Researcher: The target is an Rrf2 family transcriptional regulator from Burkholderiales.

Target sequence: MRLADYTDYALRVLLYCARCDDRLVTVAEIAEQQGLAKNHVMKIVADLAHAGLLETVRGRSGGVRLMRPAREIRVGDVVRLGETDLRLTECFDERSNACKLSPECRLRGVFARALHAFFGVLDAITLAELAGVATRQTKTPNEPAPA

Starting binder: EDSDELFDLLMDLFYEIYENNFGEALKGYSEDDVEVLFLDLWNEFSDSDVDDEDEIREFIEEFLEDYVNQ

Modelled complex:
């Protein structure tokens, strides 16, 4: 199983913007830093802006930045945007009485559980965590325990 | 597929109109600034059902006229 190229590139663009969270970036800067063609980056930024993950700021010295804080963007949000075919088919056999007990219905149930687990992992991870805004370690183990 | 072709067509027409008719009005804008302006154009255009080239050109001209007159 392989994620679409779009999903990989969208994540790269978003992670770069997350690392630059205090300034606007240009399309040319993103393209150079990610090793992507500028026209490709234009299309990705357009899609991400339309989805509400990036904003464009027009005018002199404008650019692109995250629409929301990186800690509020889940990896699963981005993957759902790029992987529209991950939705299991909702159609079932037109034979209405066979669906609930057929092997096809049980197999679809298995895939639904697998997809749920897949997104369970991805939804627990933020863009900030991946961008290298490392969460600090929890408190050191030398914190005194109650007696 | 049709979205990628429309994006490319809009971009080609945008730069043609920009360079021919709006270069002086936007003289202080860098190439990067113009790219962001195109992204804003696309965002306004992308939900339209416009696919006729003359209507697309009119859309771009109105967008740029409104922008430079702000």
């Amino acid at each position: 199983m392989r994620l679409a190229d779009y999903t990989d590139y969208a994540l790269r663009v978003l992670l770069y913007c997350a690392r630059c969270d205090d300034r606007l970036v240009t399309v040319a800067e993103i393209a150079e830093q990610q090793g992507l063609a500028k026209n490709h980056v234009m299309k990705i930024v357009a899609d991400l802006a339309h989805a509400g993950l990036l904003e464009t700021v027009r005018g002199r010295s404008g650019g692109v930045r995250l629409m929301r804080p990186a800690r509020e963007i889940r990896v699963g949000d981005v993957v759902r945007l790029g992987e529209t075919d991950l939705r299991l088919t909702e159609c079932f056999d037109e034979r209405s009485n066979a669906c609930k007990l057929s092997p096809e219905c049980r197999l679809r149930g298995v895939f639904a559980r697998a997809l749920h687990a897949f997104f369970g992992v991805l939804d627990a991870i933020t863009l900030a965590e991946l961008a290298g805004v490392a969460t600090r370690q929890t408190k050191t183990p030398n914190e005194p325990a109650p007696a | 597929e049709d979205s990628d072709e429309l994006f490319d067509l809009l971009m080609d027409l945008f730069y043609e109109i920009y360079e021919n008719n709006f270069g002086e009005a936007l003289k202080g804008y860098s190439e990067d600034d113009v790219e962001v302006l195109f992204l804003d154009l696309w965002n306004e255009f992308s939900d339209s059902d416009v696919d006729d080239e003359d209507e697309i050109r009119e859309f771009i001209e109105e967008f740029l006229e409104d922008y430079v007159n702000q």

Modeller: All structures and changes in binding here are computed predictions, with no measurement to confirm them.

Researcher: With the starting binder as the parent sequence, what does D33→Y/W42→M do?

Modeller: It is expected to hurt badly. Binder Y33 stays against target R60, but its hydrogen bond shifts from the backbone of target S61 to that of G59. At binder position 42, methionine loses the tryptophan's contact with target A46. Either edit could be responsible, and neither is kept.

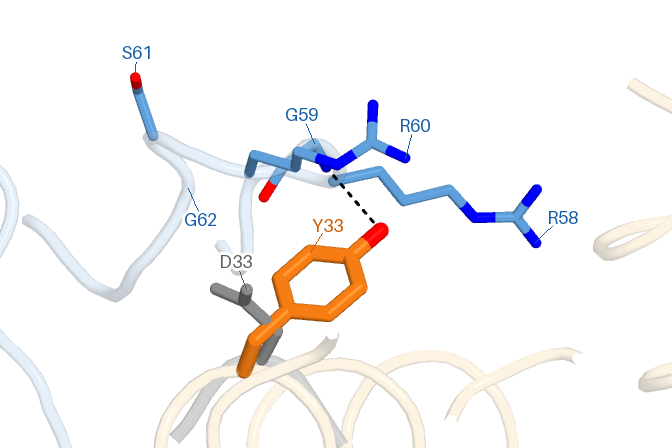
D33→Y beside target R58 to G62, with the old side chain gray, the new one orange and target residues blue. Throughout, dashed lines are the polar contacts of just the one model drawn; some don't hold up in repeat predictions, and the text doesn't count them.

Researcher: And V36→H/L39→T/Y67→Q?

Modeller: This is expected to hurt greatly. Binder L39, on helix 2, sits against target M42, V45, A46 and T56, whereas the smaller, polar threonine reaches only V27 and V45. Binder H36 gains hydrogen bonds to the target backbone, but Q67 only grazes target R58, and binder D40 loses its salt bridge to that arginine. The new bonds apparently cannot compensate.

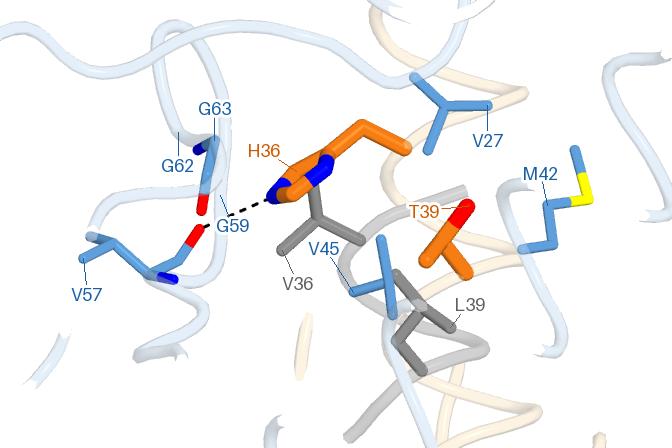
V36→H/L39→T among target V27, M42, V45, V57 and G63.

Researcher: What about F7→Y/D47→N?

Modeller: That is expected to hurt. On binder helix 1, F7 touches target M42, K43 and A46, while tyrosine keeps only K43, perhaps because its hydroxyl suits the nonpolar patch poorly. Binder M11 also loses target M42. Binder loop position 47 remains peripheral.

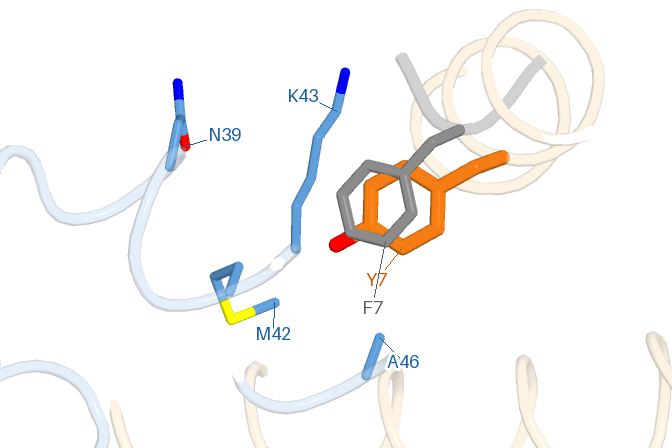
F7→Y near target N39, M42, K43 and A46.

Researcher: How does D8→F/Y29→R/L39→Q fare?

Modeller: It is expected to hurt severely. The mutant cannot be placed reliably, so its contacts are unknown. The edits remove a salt bridge to target K43, put a positive residue where tyrosine lay against target R60, and replace the nonpolar leucine with an amide.

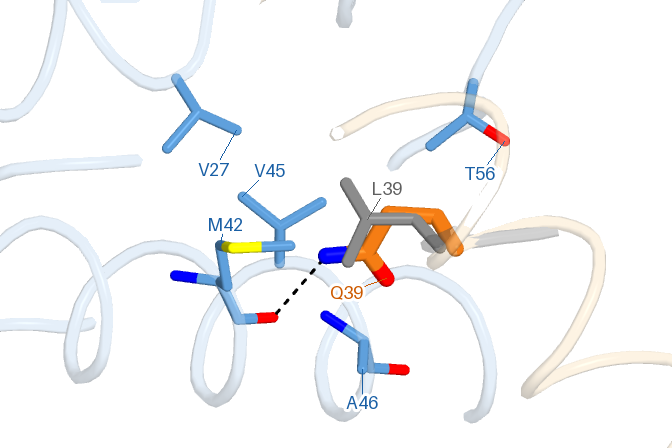
L39→Q with target V27, M42, V45, A46 and T56.

Researcher: And G28→V/L39→Q/S46→A?

Modeller: This too is expected to hurt greatly, again with no dependable placement. Binder G28 and S46 hardly reach the target in the parent sequence, so suspicion falls on the shared L39→Q, though no mutant isolates it.

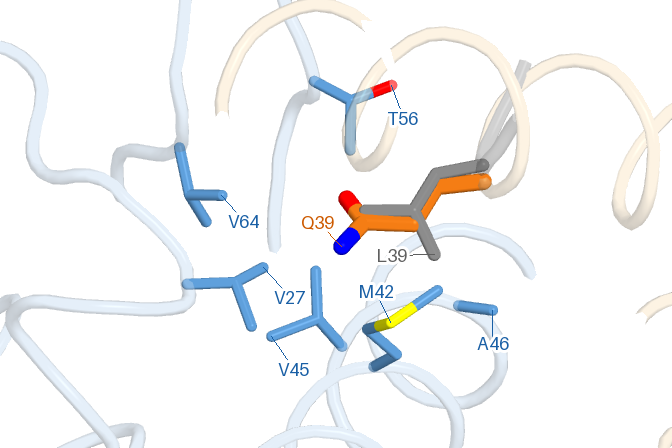
L39→Q with target M42, V45, A46, T56 and V64.

Researcher: What happens with Y29→W/D32→V?

Modeller: The pair is expected to hurt badly. In the parent sequence, binder Y29 rests against target G59 and R60, and binder D32 against target T26. Added bulk or lost charge might matter, but the mutant's position is too uncertain to tell.

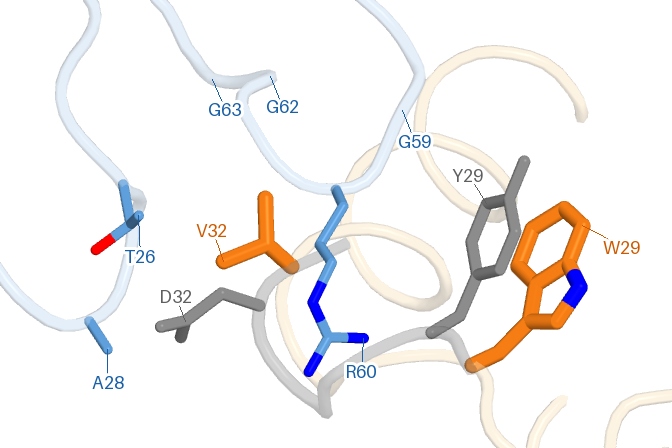
Y29→W/D32→V near target T26, A28, G59 and R60.

Researcher: What about L39→M/N43→P/F63→Y?

Modeller: These are expected to hurt. Binder M39 keeps most of the leucine's nonpolar contacts, and Y63 makes no lasting contact. Proline still touches target H50 but gives up the asparagine's hydrogen bond to it, and may strain binder helix 2 because it lacks a backbone NH.

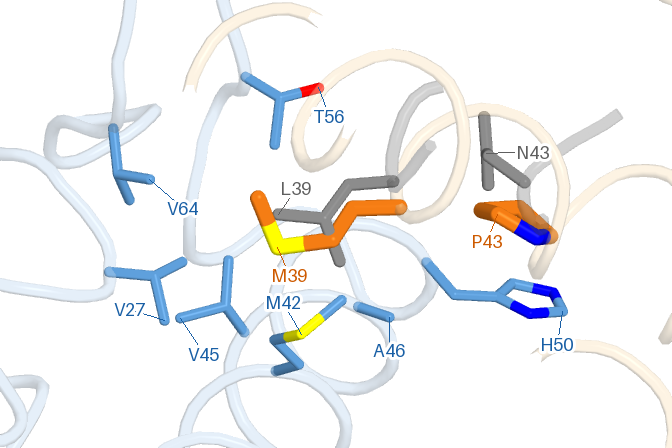
L39→M/N43→P facing target V27, M42, V45, A46 and H50.

Researcher: And L37→F/F38→L?

Modeller: The swap is expected to hurt greatly. Binder L38 meets target M42 as the phenylalanine did, position 37 loses a faint touch on target R58, and binder M11 parts from target M42. Such modest changes do not fully explain the drop.

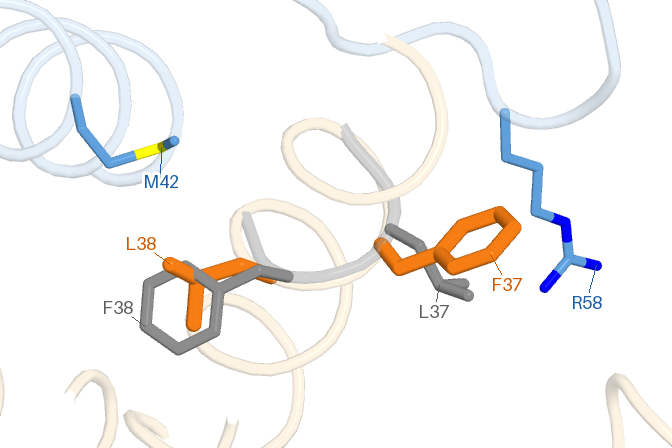
L37→F/F38→L beside target M42 and R58.

Researcher: How about G28→N/D32→T/N43→H?

Modeller: That mutant is expected to hurt binding substantially. Binder T32 still meets target T26, but H43 loses the hydrogen bond to target H50, and binder position 28 no longer brushes target R60. The lost bond is a plausible contributor.

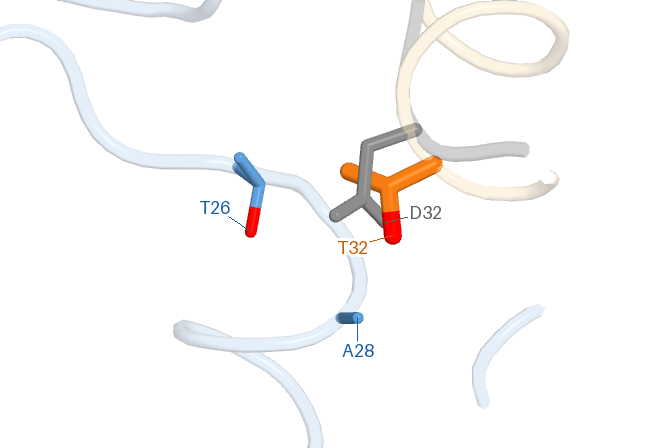
D32→T beside target T26 and A28.

Researcher: What does D32→E/E35→M/V36→L do?

Modeller: It is expected to hurt badly, despite a new hydrogen bond from binder E32 to the backbone of target V27. Uncharged methionine forfeits the salt bridge to target K38, binder L36 leaves target R58, and binder Y29 comes away from the target loop.

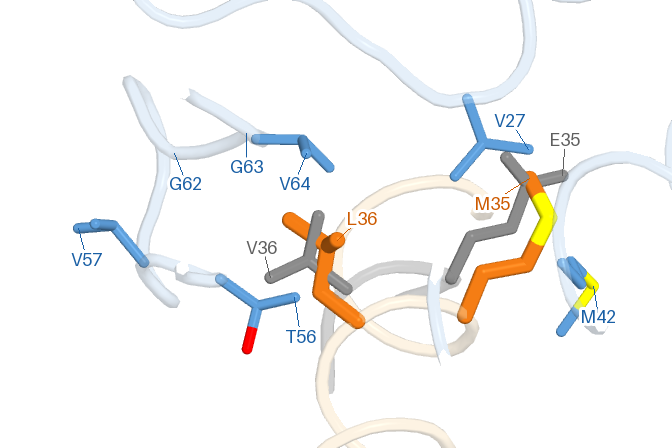
E35→M/V36→L among target V27, M42, T56, G62 and G63.

Researcher: And G28→D/V36→I?

Modeller: Little change is expected. Isoleucine, branched like valine, keeps the contacts with target R58 and G63, and binder D28 only skims target R60, as glycine did. The parent sequence is still the starting binder.

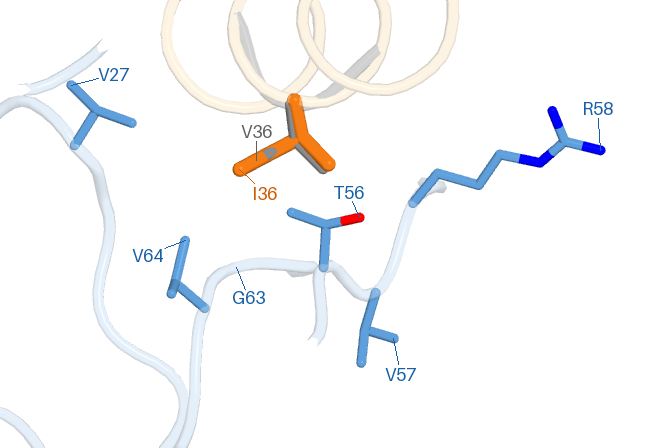
V36→I near target T56, R58 and G63.

Researcher: What about F7→M/E35→D/N43→Q?

Modeller: This is expected to be roughly neutral, and is not kept. Binder D35 preserves the salt bridge to target K38, suggesting that charge matters more than length there. Binder M7 retains only target K43, and binder Q43 trades the hydrogen bond to target H50 for a light touch on A49.

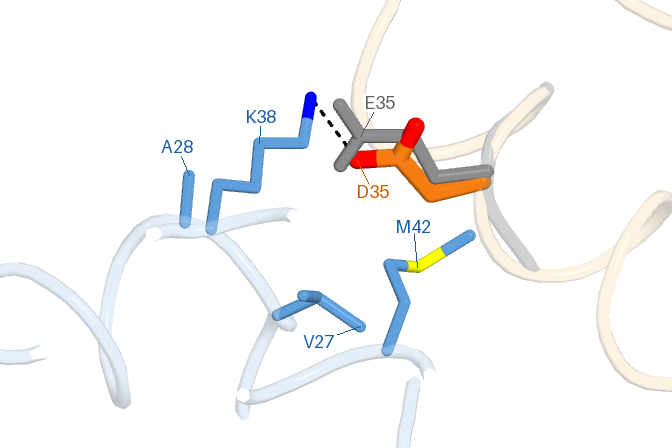
E35→D near target V27, A28, K38 and M42.

Researcher: How does D4→N/F7→Y/D40→L fare?

Modeller: It is expected to hurt severely, leaving no trustworthy arrangement. Binder D40 normally hydrogen-bonds to target T56 and pairs with target R58, and leucine can do neither. However, F7→Y also appears in an earlier unfavorable mutant, so the blame may be shared.

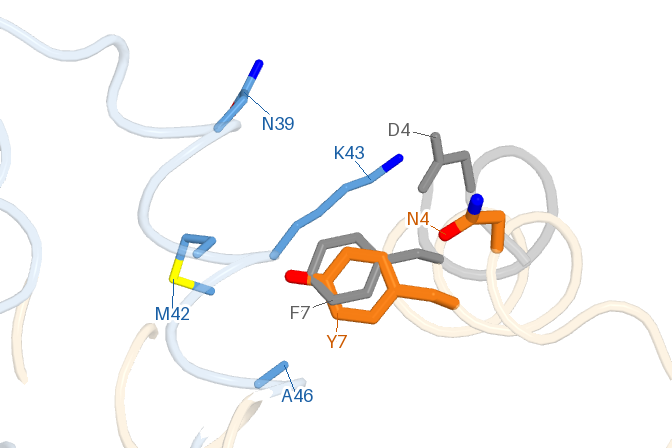
D4→N/F7→Y with target N39, M42, K43 and A46.

Researcher: And D8→Y/G28→W/L37→Y?

Modeller: These aromatics are expected to hurt greatly. Binder Y8 lies against target K43 without the salt bridge, which binder D4 takes over. The other new rings scarcely reach the target, and binder Y67 loses target R58, so the bulk seems to buy little.

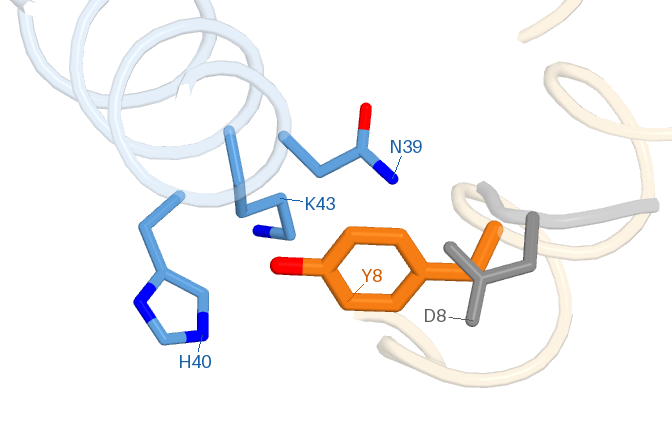
D8→Y beside target N39, H40 and K43.

Researcher: What happens with E31→L/D40→E?

Modeller: It is expected to hurt. Binder E40 keeps the aspartate's interactions with target T56 and R58. The cost may lie near target K38, which loses a nearby acid, binder E31, and its close packing with binder E35.

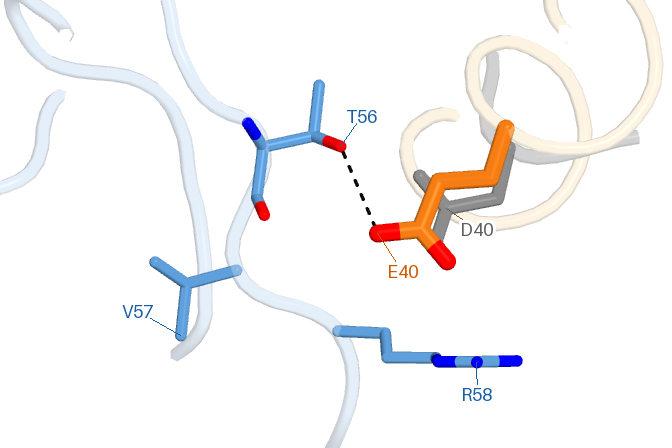
D40→E beside target T56, V57 and R58.

Researcher: How about N43→Q/Y67→F?

Modeller: This is expected to help, and becomes the parent sequence. Where asparagine hydrogen-bonded to target H50, the longer glutamine bonds to its backbone and lies against both A49 and H50. Binder F67 keeps target R58 without the hydroxyl, and binder L37 now settles against that arginine. N43→Q also appears in a neutral mutant, so it cannot take sole credit.

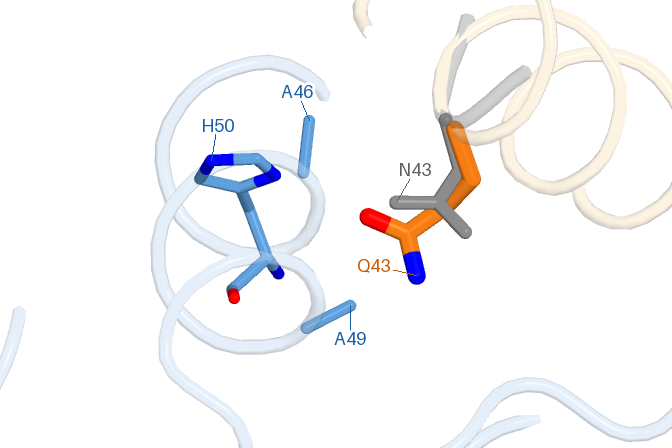
N43→Q facing target A46, A49 and H50.

Researcher: And V34→L/S46→I/F63→Y on that parent sequence?

Modeller: These are expected to help, and all are carried forward. Isoleucine rests against target H50, which serine hardly reached, and binder Y63 on helix 3 turns a glancing contact with target R58 into a hydrogen bond. That bond is absent from the earlier mutant containing F63→Y, so context probably matters. Binder position 34 stays off the interface.

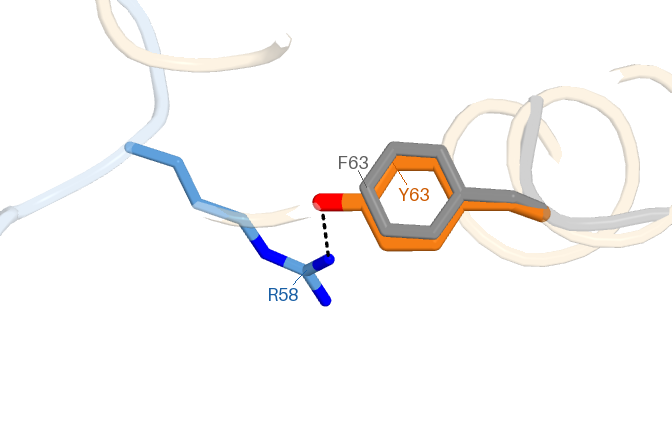
F63→Y beside target R58.

Researcher: What does D32→Y/D33→T/D40→L do?

Modeller: It is expected to hurt badly, and the mutant has no reliable placement. It removes acids that touch target T26, hydrogen-bond to the backbone of target S61 and pair with target R58. Losing so much negative charge beside an arginine-bearing loop is a likely cause.

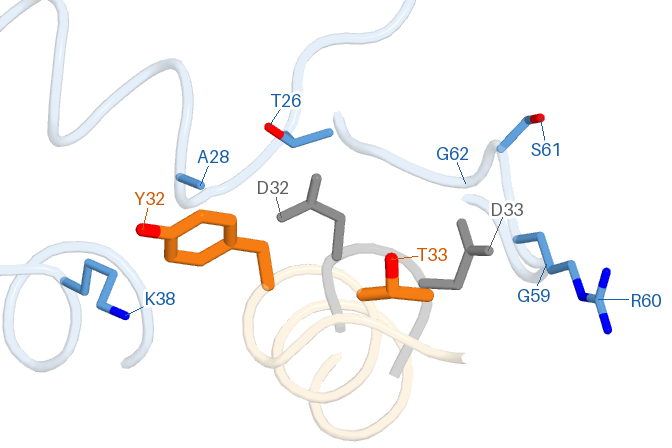
D32→Y/D33→T near target T26, K38, R60 and S61.

Researcher: Which design is best overall?

Modeller: The one carrying V34→L/N43→Q/S46→I/F63→Y/Y67→F, which is predicted to bind far better than the start.

Final binder: EDSDELFDLLMDLFYEIYENNFGEALKGYSEDDLEVLFLDLWQEFIDSDVDDEDEIREFIEEYLEDFVNQ

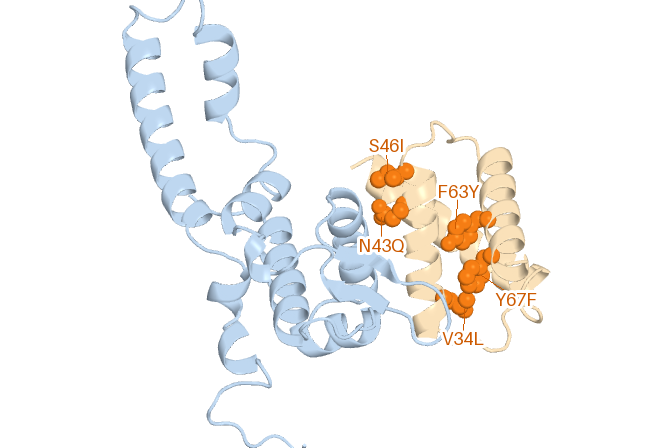
The final complex, with the target pale blue, the binder pale orange and side chains that differ from the start as orange spheres.

Researcher: What does this target want from a binder?

Modeller: The predictions favor a nonpolar center, with binder F7, F38 and L39 covering the patch around target M42, V45 and A46, and valine or isoleucine at binder position 36. Around it they favor acids: binder D8 for target K43, E31 and E35 for target K38, D33 for the target loop at R60 and S61, and D40 for target R58. The predicted gains come with binder Q43 and I46 against target H50, and binder Y63 and F67 around target R58.

Edits always come in groups, so individual roles remain inferences. Still, the predictions argue against polar residues at binder position 39, tyrosine at 7, proline or histidine at 43, aromatics at 37, and trading interface acids for hydrophobic side chains.